Biochemist: The target is the AIG1-type G domain of immune-associated nucleotide-binding protein 5 from Arabidopsis thaliana: EPVRNIVLVGPTGNGKSSTGNSLIGKEVFILETVECKTCKAKTLDGQIINVIDTPGLFDLSVSTDYMNKEIINCLTLTDGGLHAVVLVLSVGTDILKEEEAALNKLQLLFGSKIVDYLVVLFTGGDVLEKENKTLDDYLSRGCPEFLKTVLRLCGGRRVLFNNKTTDEVKKIEQVKQLLAHVEAIENLNGGKALFTEENDLNEK

The starting design is a 90-residue minibinder: MDDYEEYRMLLRRFRRNPEAALEFMREFMRENMPEEAEDLYEFLKRKIRRLSDRSFQRKLRIFLIIRMRYKRGVMSVDQFVEFVRDVFNR

The two are predicted to dock like this:
């Protein structure tokens, strides 16, 4: 019955909205996201997740004013706080230039504690499947230094999504892998969401 | 104290005491934006005194987040005033 707020962030064009649709199980985030949007879904084990799809705050042209407006909107939509922040990146694209500032952007958006709530999600699982490569194979060939740093700081939490799959078992399994990371984040933080309302936590 | 711990402390301190929260908000604004402080305080006073407990707690949370971003240096005084007014006008 408790709601887990999962915020998707990342550069435009890396499959952020498609990832949100995979989590929800239907096509909800269809148009280009120009302001934060949310959708709730019930998982197979009865938990409620609230998926927040954010605009492309990582684009080079985003003003500080726009960034402030959208993060405040995001936090307004997430009364219980943020249970996980998912950085969505695409395998097979040139991630060097736009993603180099990703950690700095995350810290500007969410503060220094963001690494304790972060999961890195890679889209493009269909591409790696065709090449018969795992995510670890992909990362071992040449992981940019910023990405090595992000992964080290977030405890290595990562997951690969194939957002194009029609295999229902694979759809379920990749969502379960992400939700296992969300549970790990909850355990590591003593059950406290980032920017929680404090009401229930203070009474312990 | 990091900014998240300060957020939690302030939220815990003021979530059930709107009048104490108003005094805190006034002192913060006087110290950080003296030309704007009294007008914004009178606005907040009018809005907060009419809020239900739940609405107050939700808006206090967002105020403390706005304050955090201001203290981090990523928000101007004009933006602070704009966002505070927007949140409490909803």
């Amino acid at each position: 019955e408790p709601v887990r707020n999962i915020v998707l962030v990342g550069p435009t064009g890396n499959g952020k909205s498609s990832t949100g649709n995979s989590l929800i199980g239907k096509e909800v985030f269809i148009l280009e996201t120009v302001e934060c949007k949310t959708c709730k879904a019930k998982t197979l084990d009865g938990q409620i997740i609230n998926v927040i799809d954010t605009p492309g705050l990582f684009d080079l042209s985003v003003s500080t004013d726009y960034m402030n407006k959208e993060i405040i909107n995001c936090l307004t939509l997430t009364d219980g706080g943020l249970h996980a922040v998912v950085l969505v990146l695409s395998v097979g694209t040139d991630i060097l230039k736009e993603e180099e500032a990703a950690l700095n952007k995350l810290q500007l958006l969410f503060g220094s504690k963001i690494v304790d709530y972060l999961v890195v999600l890679f889209t493009g699982g269909d591409v790696l499947e065709k090449e018969n490569k795992t995510l670890d194979d992909y990362l071992s060939r040449g992981c940019p230094e910023f990405l090595k740093t992000v992964l080290r700081l977030c405890g290595g939490r990562r997951v690969l999504f194939n957002n194009k799959t029609t295999d229902e078992v694979k759809k379920i399994e990749q969502v379960k892998q992400l939700l296992a990371h969300v549970e790990a984040i909850e355990n590591l933080n003593g059950g406290k969401a980032l920017f929680t309302e404090e009401n229930d936590l203070n009474e312990k | 104290m990091d900014d998240y711990e300060e957020y939690r402390m302030l939220l815990r301190r003021f979530r059930r005491n709107p009048e104490a929260a108003l005094e805190f908000m006034r002192e913060f604004m006087r110290e950080n934006m003296p030309e704007e402080a009294e007008d914004l305080y009178e606005f907040l006073k009018r809005k907060i005194r009419r809020l239900s407990d739940r609405s107050f707690q939700r808006k206090l949370r967002i105020f403390l987040i706005i304050r955090m971003r201001y203290k981090r240096g990523v928000m101007s005084v004009d933006q602070f005033v704009e966002f505070v007014r927007d949140v409490f006008n909803r």

Where do they meet?

Structural biologist: The target offers a helical face from D65 to T76, a neighbouring patch around L108 and L109, and loops carrying D79, F195 and the acidic pair E197 and E198. The binder covers these mainly with helices 1, 4 and 5. All structures and binding outcomes here are computer predictions, not measurements.

Biochemist: Binder L11, in helix 1, rests against target E197 and E198. How does L11Y alter recognition of the target?

Structural biologist: Predicted recognition worsens. Tyrosine keeps the contact with E197 but loses E198, so its rigid ring may fit this loop less well. The starting design remains the current lead.

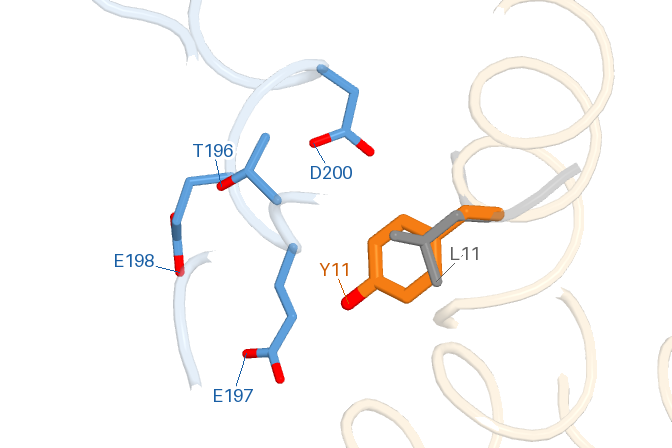
L11Y near target T196, E197, E198 and D200, with the old side chain gray, the new one orange and target residues blue. Throughout, dashed lines are the polar contacts of just the one model drawn; only those that persist from model to model count as bonds in the text.

Biochemist: Binder R58, in helix 4, forms a salt bridge with target D79. Could R58N boost binding?

Structural biologist: No, predicted binding falls sharply, and the replacement is dropped. N58 makes a backbone hydrogen bond to target E197, but the bridge is gone. A short, neutral side chain probably cannot stand in for arginine beside these acids.

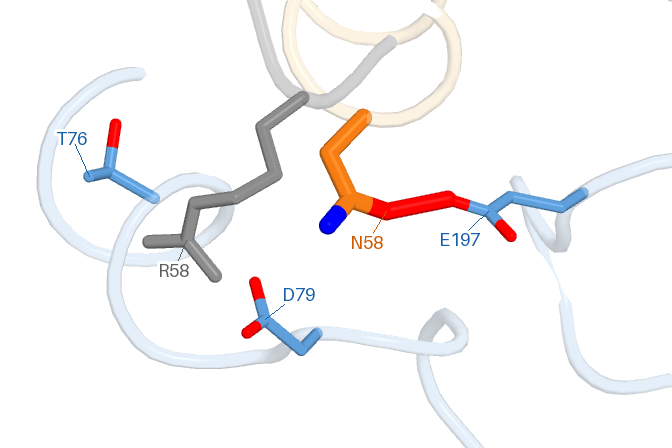
R58N with target T76, D79 and E197.

Biochemist: Binder R61, in helix 4, hydrogen-bonds to the backbone of target L75, T78 and F195 and lies against D79 and E197. What happens to binding with R61A and L11M together?

Structural biologist: It is expected to go down, so the pair is set aside. Both new residues touch only target E197. Losing the arginine's hydrogen bonds is a plausible cause, though this trial doesn't separate the replacements.

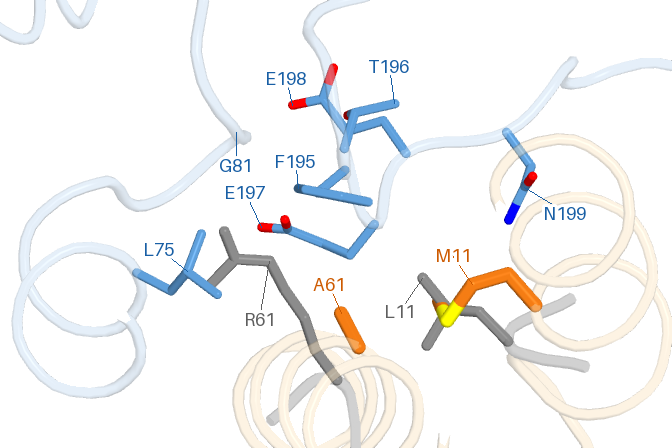
R61A and L11M with target L75, F195, E197 and E198.

Biochemist: Binder Q79, in helix 5, hydrogen-bonds to target D65 and N68. How does Q79Y affect recognition?

Structural biologist: Modelled recognition worsens, and glutamine stays. Tyrosine leans on D65 but makes neither bond, suggesting that bulk is a poor substitute for a well-placed amide.

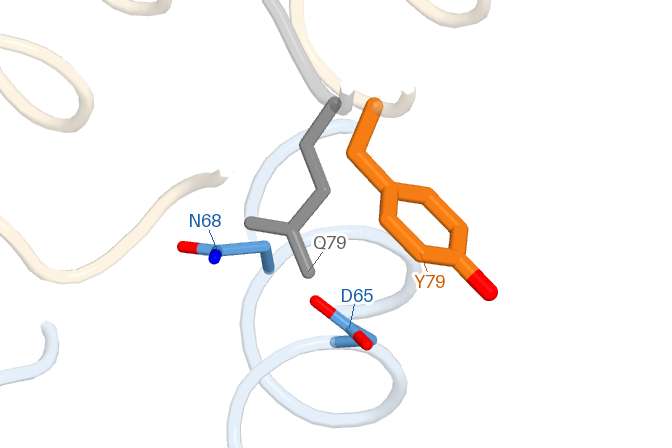
Q79Y with target D65 and N68.

Biochemist: Binder I62, in helix 4, sits against target L75 and T76. Could I62L, combined with L11M, strengthen binding?

Structural biologist: Yes, slightly, in the prediction, and the pair enters the current lead. L62 keeps the same partners, M11 touches target E197, and binder R61 and R90 gain hydrogen bonds to target T78 and T76, respectively. Subtle repacking may help, but neither replacement can be credited alone.

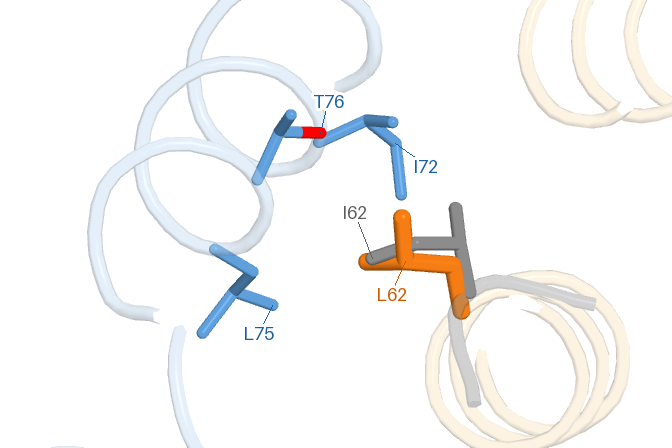
I62L with target I72, L75 and T76.

Biochemist: Binder Q57, in helix 4, touches target E197. What happens to binding in the Q57R variant?

Structural biologist: It is predicted to stay put, so the current lead stands. Arginine trades that contact for a salt bridge with target E198, perhaps an even exchange because water competes for both charges.

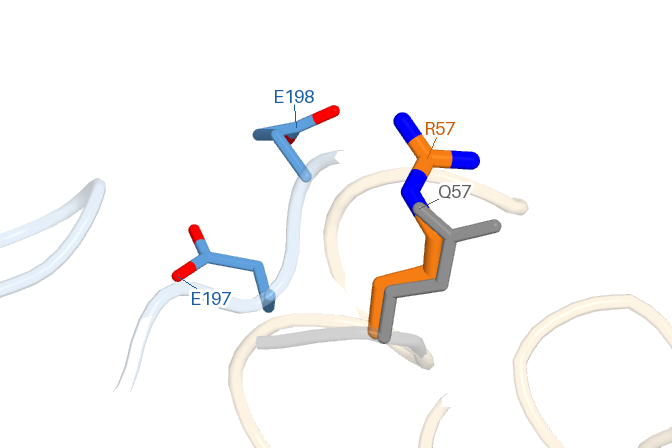
Q57R with target E197 and E198.

Biochemist: Binder R15, in helix 1, only grazes target E197 and N199. How does R15K change recognition?

Structural biologist: Computed recognition is essentially unchanged, and arginine stays. Lysine settles against target N199 and preserves the positive charge, which may be enough at this peripheral position.

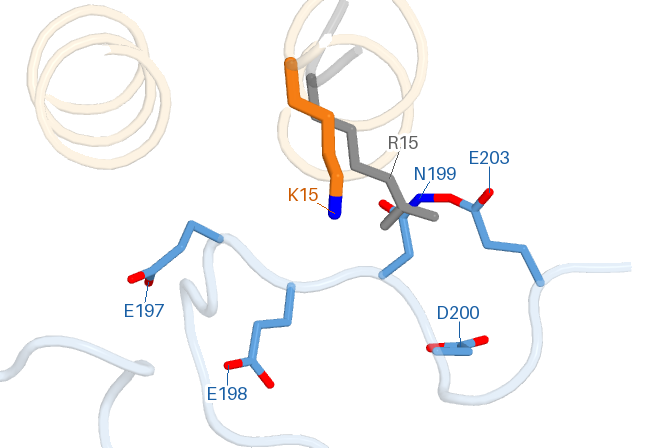
R15K with target E197, N199 and E203.

Biochemist: Binder V74, in the loop after helix 4, hydrogen-bonds through its backbone to target N68. Could V74L boost affinity?

Structural biologist: No, predicted affinity stays level, so valine remains. Leucine keeps the bond and reaches target L108, while binder R90 loses target T76. Those changes may cancel.

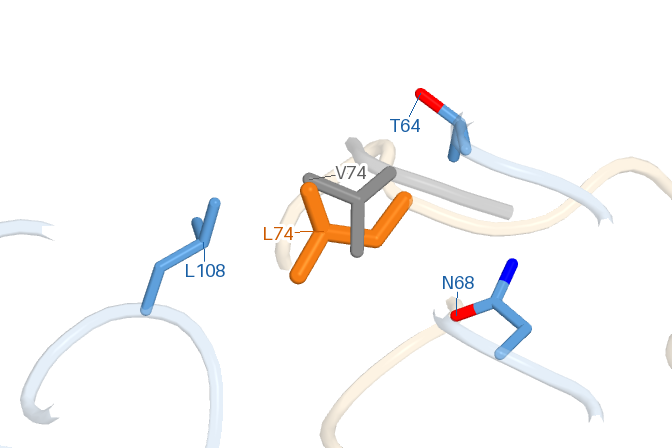
V74L with target T64, N68 and L108.

Biochemist: Binder R16, in a loop, has no stable partner in the current lead. What happens to binding with R16H?

Structural biologist: It is predicted to dip slightly, and histidine is not kept. The ring only brushes target N199, and the local contacts don't explain the dip.

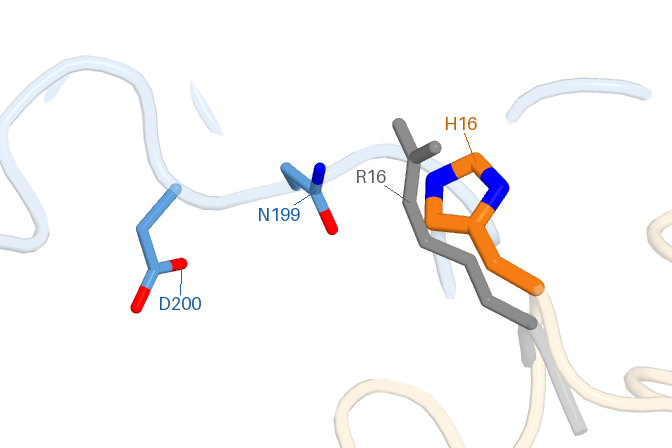
R16H with target N199 and D200.

Biochemist: Binder F83, in helix 5, lies against target N68 and K69. How does F83W alter recognition?

Structural biologist: Recognition worsens in the model, leaving the current lead in place. Tryptophan keeps both contacts and adds target I72, but binder R72 loses its hydrogen bond to the backbone of target L108. The larger ring may disturb how the neighbouring helices sit.

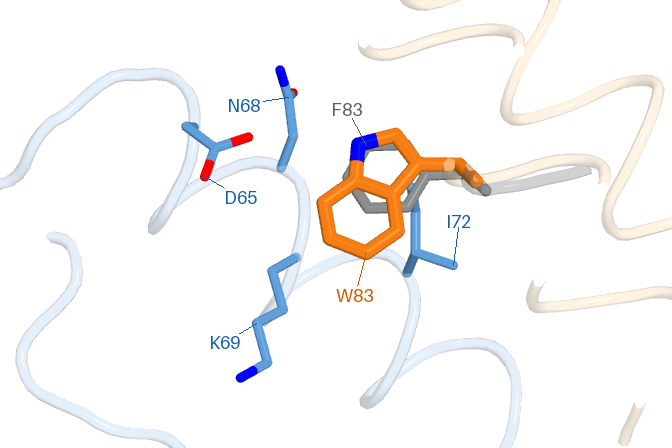
F83W with target N68, K69 and I72.

Biochemist: Could F83L, at that same contact with target N68 and K69, boost binding?

Structural biologist: Yes, predicted binding rises, and F83L joins the current lead. Leucine holds both contacts, while binder Q79 gains packing against target N68 and a hydrogen bond to the backbone of D65. Given the tryptophan result, a smaller side chain probably lets helix 5 seat better.

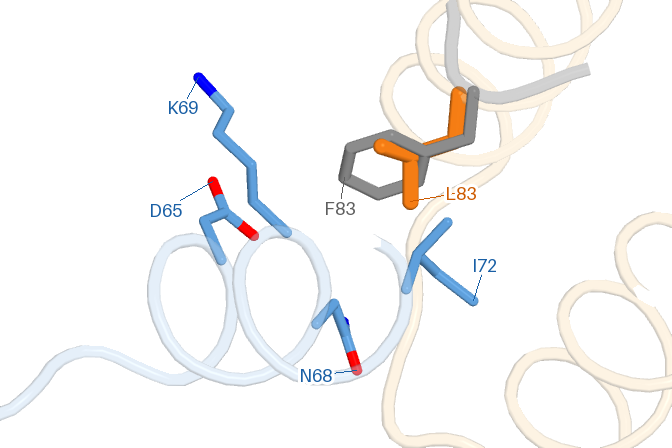
F83L with target N68, K69 and I72.

Biochemist: Binder M11 touches target E197, and binder Q79 bonds to target D65 and N68. What happens to binding with M11L plus Q79E?

Structural biologist: It is predicted to drop steeply, so neither is kept. L11 touches target E197 and E198, while binder E79 loses N68 and puts a negative charge beside D65. Repulsion and the lost amide bond are the likelier causes, although both replacements come together.

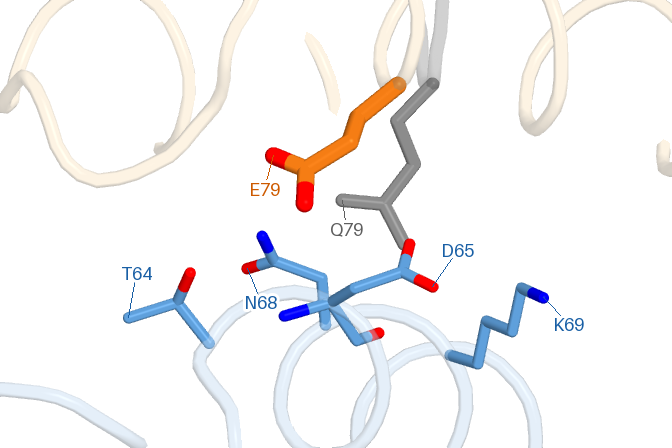
Q79E with target D65, N68 and K69.

Biochemist: Binder Y4, in helix 1, nestles against target K113, L194 and F195 and bonds to the backbone of A193. How does recognition respond to Y4E together with V74G, in the loop that contacts target N68?

Structural biologist: Predicted recognition worsens, and the pair is dropped. E4 keeps the packing partners but shifts its hydrogen bond to the F195 backbone, and G74 still bonds to N68. Glycine may loosen the loop, though these contacts can't assign blame.

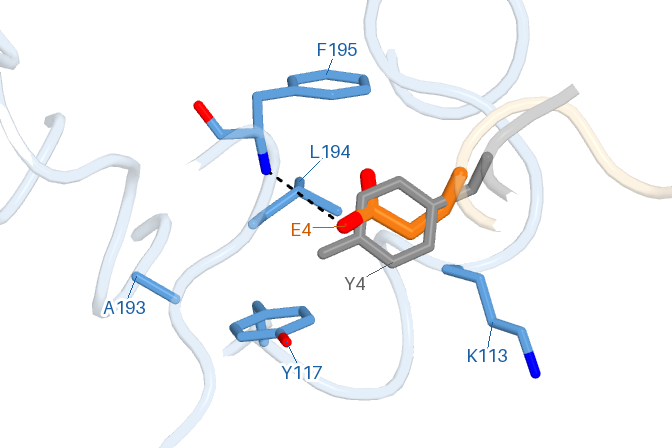
Y4E with target K113, A193, L194 and F195.

Biochemist: Could Y4E boost binding when paired instead with M11L, at the contact with target E197?

Structural biologist: No, modelled binding stays level, and the current lead stands. E4 touches target L194 and F195, L11 keeps E197, and binder D2 gains a salt bridge with target K113. Unless these replacements offset each other, both seem tolerated, which points to V74G and Q79E in the previous two trials.

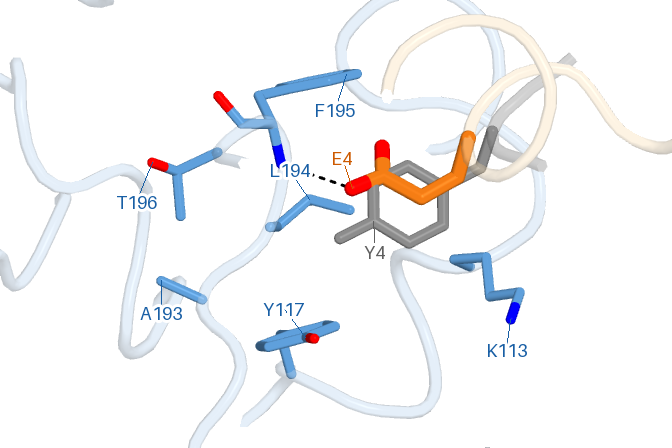
Y4E with target K113, L194, F195 and T196.

Biochemist: Binder R69, in helix 4, touches target I71 and hydrogen-bonds to N68 and the backbone of L108 and L109. What happens to binding in the R69M variant?

Structural biologist: It is expected to go up, and R69M enters the current lead. Methionine gives up those bonds and lies against target N68 and L109, while binder V74 gains contact with target L108 and L109. This leucine patch probably suits a flexible nonpolar chain better than a charge that must shed water.

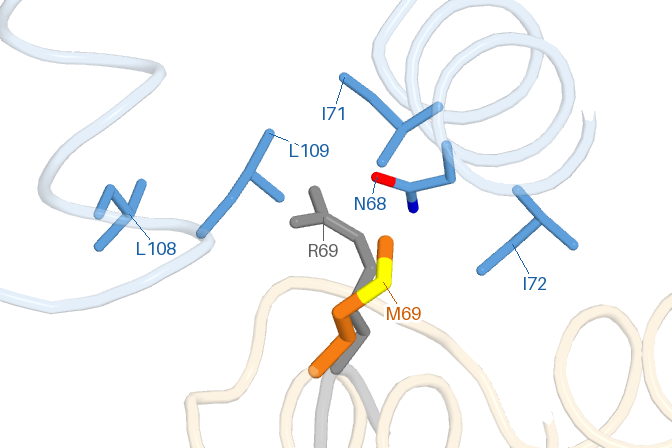
R69M with target N68, I71, L108 and L109.

Biochemist: Which design comes out best overall?

Structural biologist: The one carrying L11M, I62L, R69M and F83L, with a confidently modelled interface and far better predicted binding than the start: MDDYEEYRMLMRRFRRNPEAALEFMREFMRENMPEEAEDLYEFLKRKIRRLSDRSFQRKLRLFLIIRMMYKRGVMSVDQFVELVRDVFNR

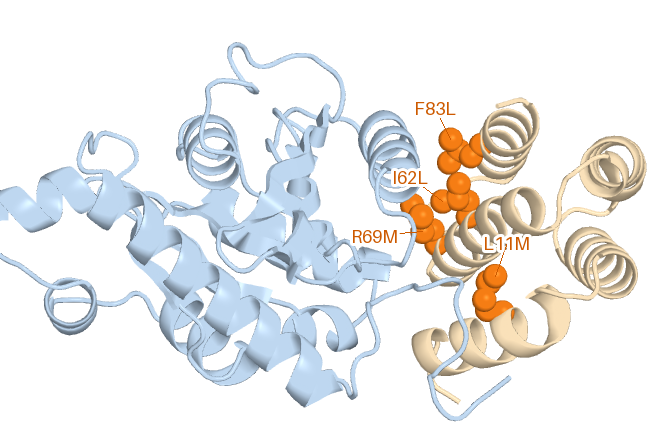
The final complex, with the target pale blue, the binder pale orange and side chains that differ from the start as orange spheres.

Biochemist: So what does this target want from a binder?

Structural biologist: The predictions favor arginines facing its acidic loops: binder R58 pairs with target D79, and binder R61 ties together the backbone of target L75, T78 and F195. They also favor a neutral amide at binder position 79, bonding to target D65 and N68.

Around those polar anchors, they favor moderately sized nonpolar side chains: binder M69 and V74 at the target's L108 and L109 patch, and binder L83 against target K69. Binder L62, I65 and I66 cover target L75 and I72, and binder Y7 and M68 meet target F195, though no trial isolates these contacts. Binder positions 15 and 57, and probably 4, allow some variation, and position 11 appears to accept methionine or leucine.

The predictions argue against shortening binder R58 or R61, placing tyrosine at 11 or 79, or enlarging 83 to tryptophan, and probably against an acid at 79 or glycine at 74.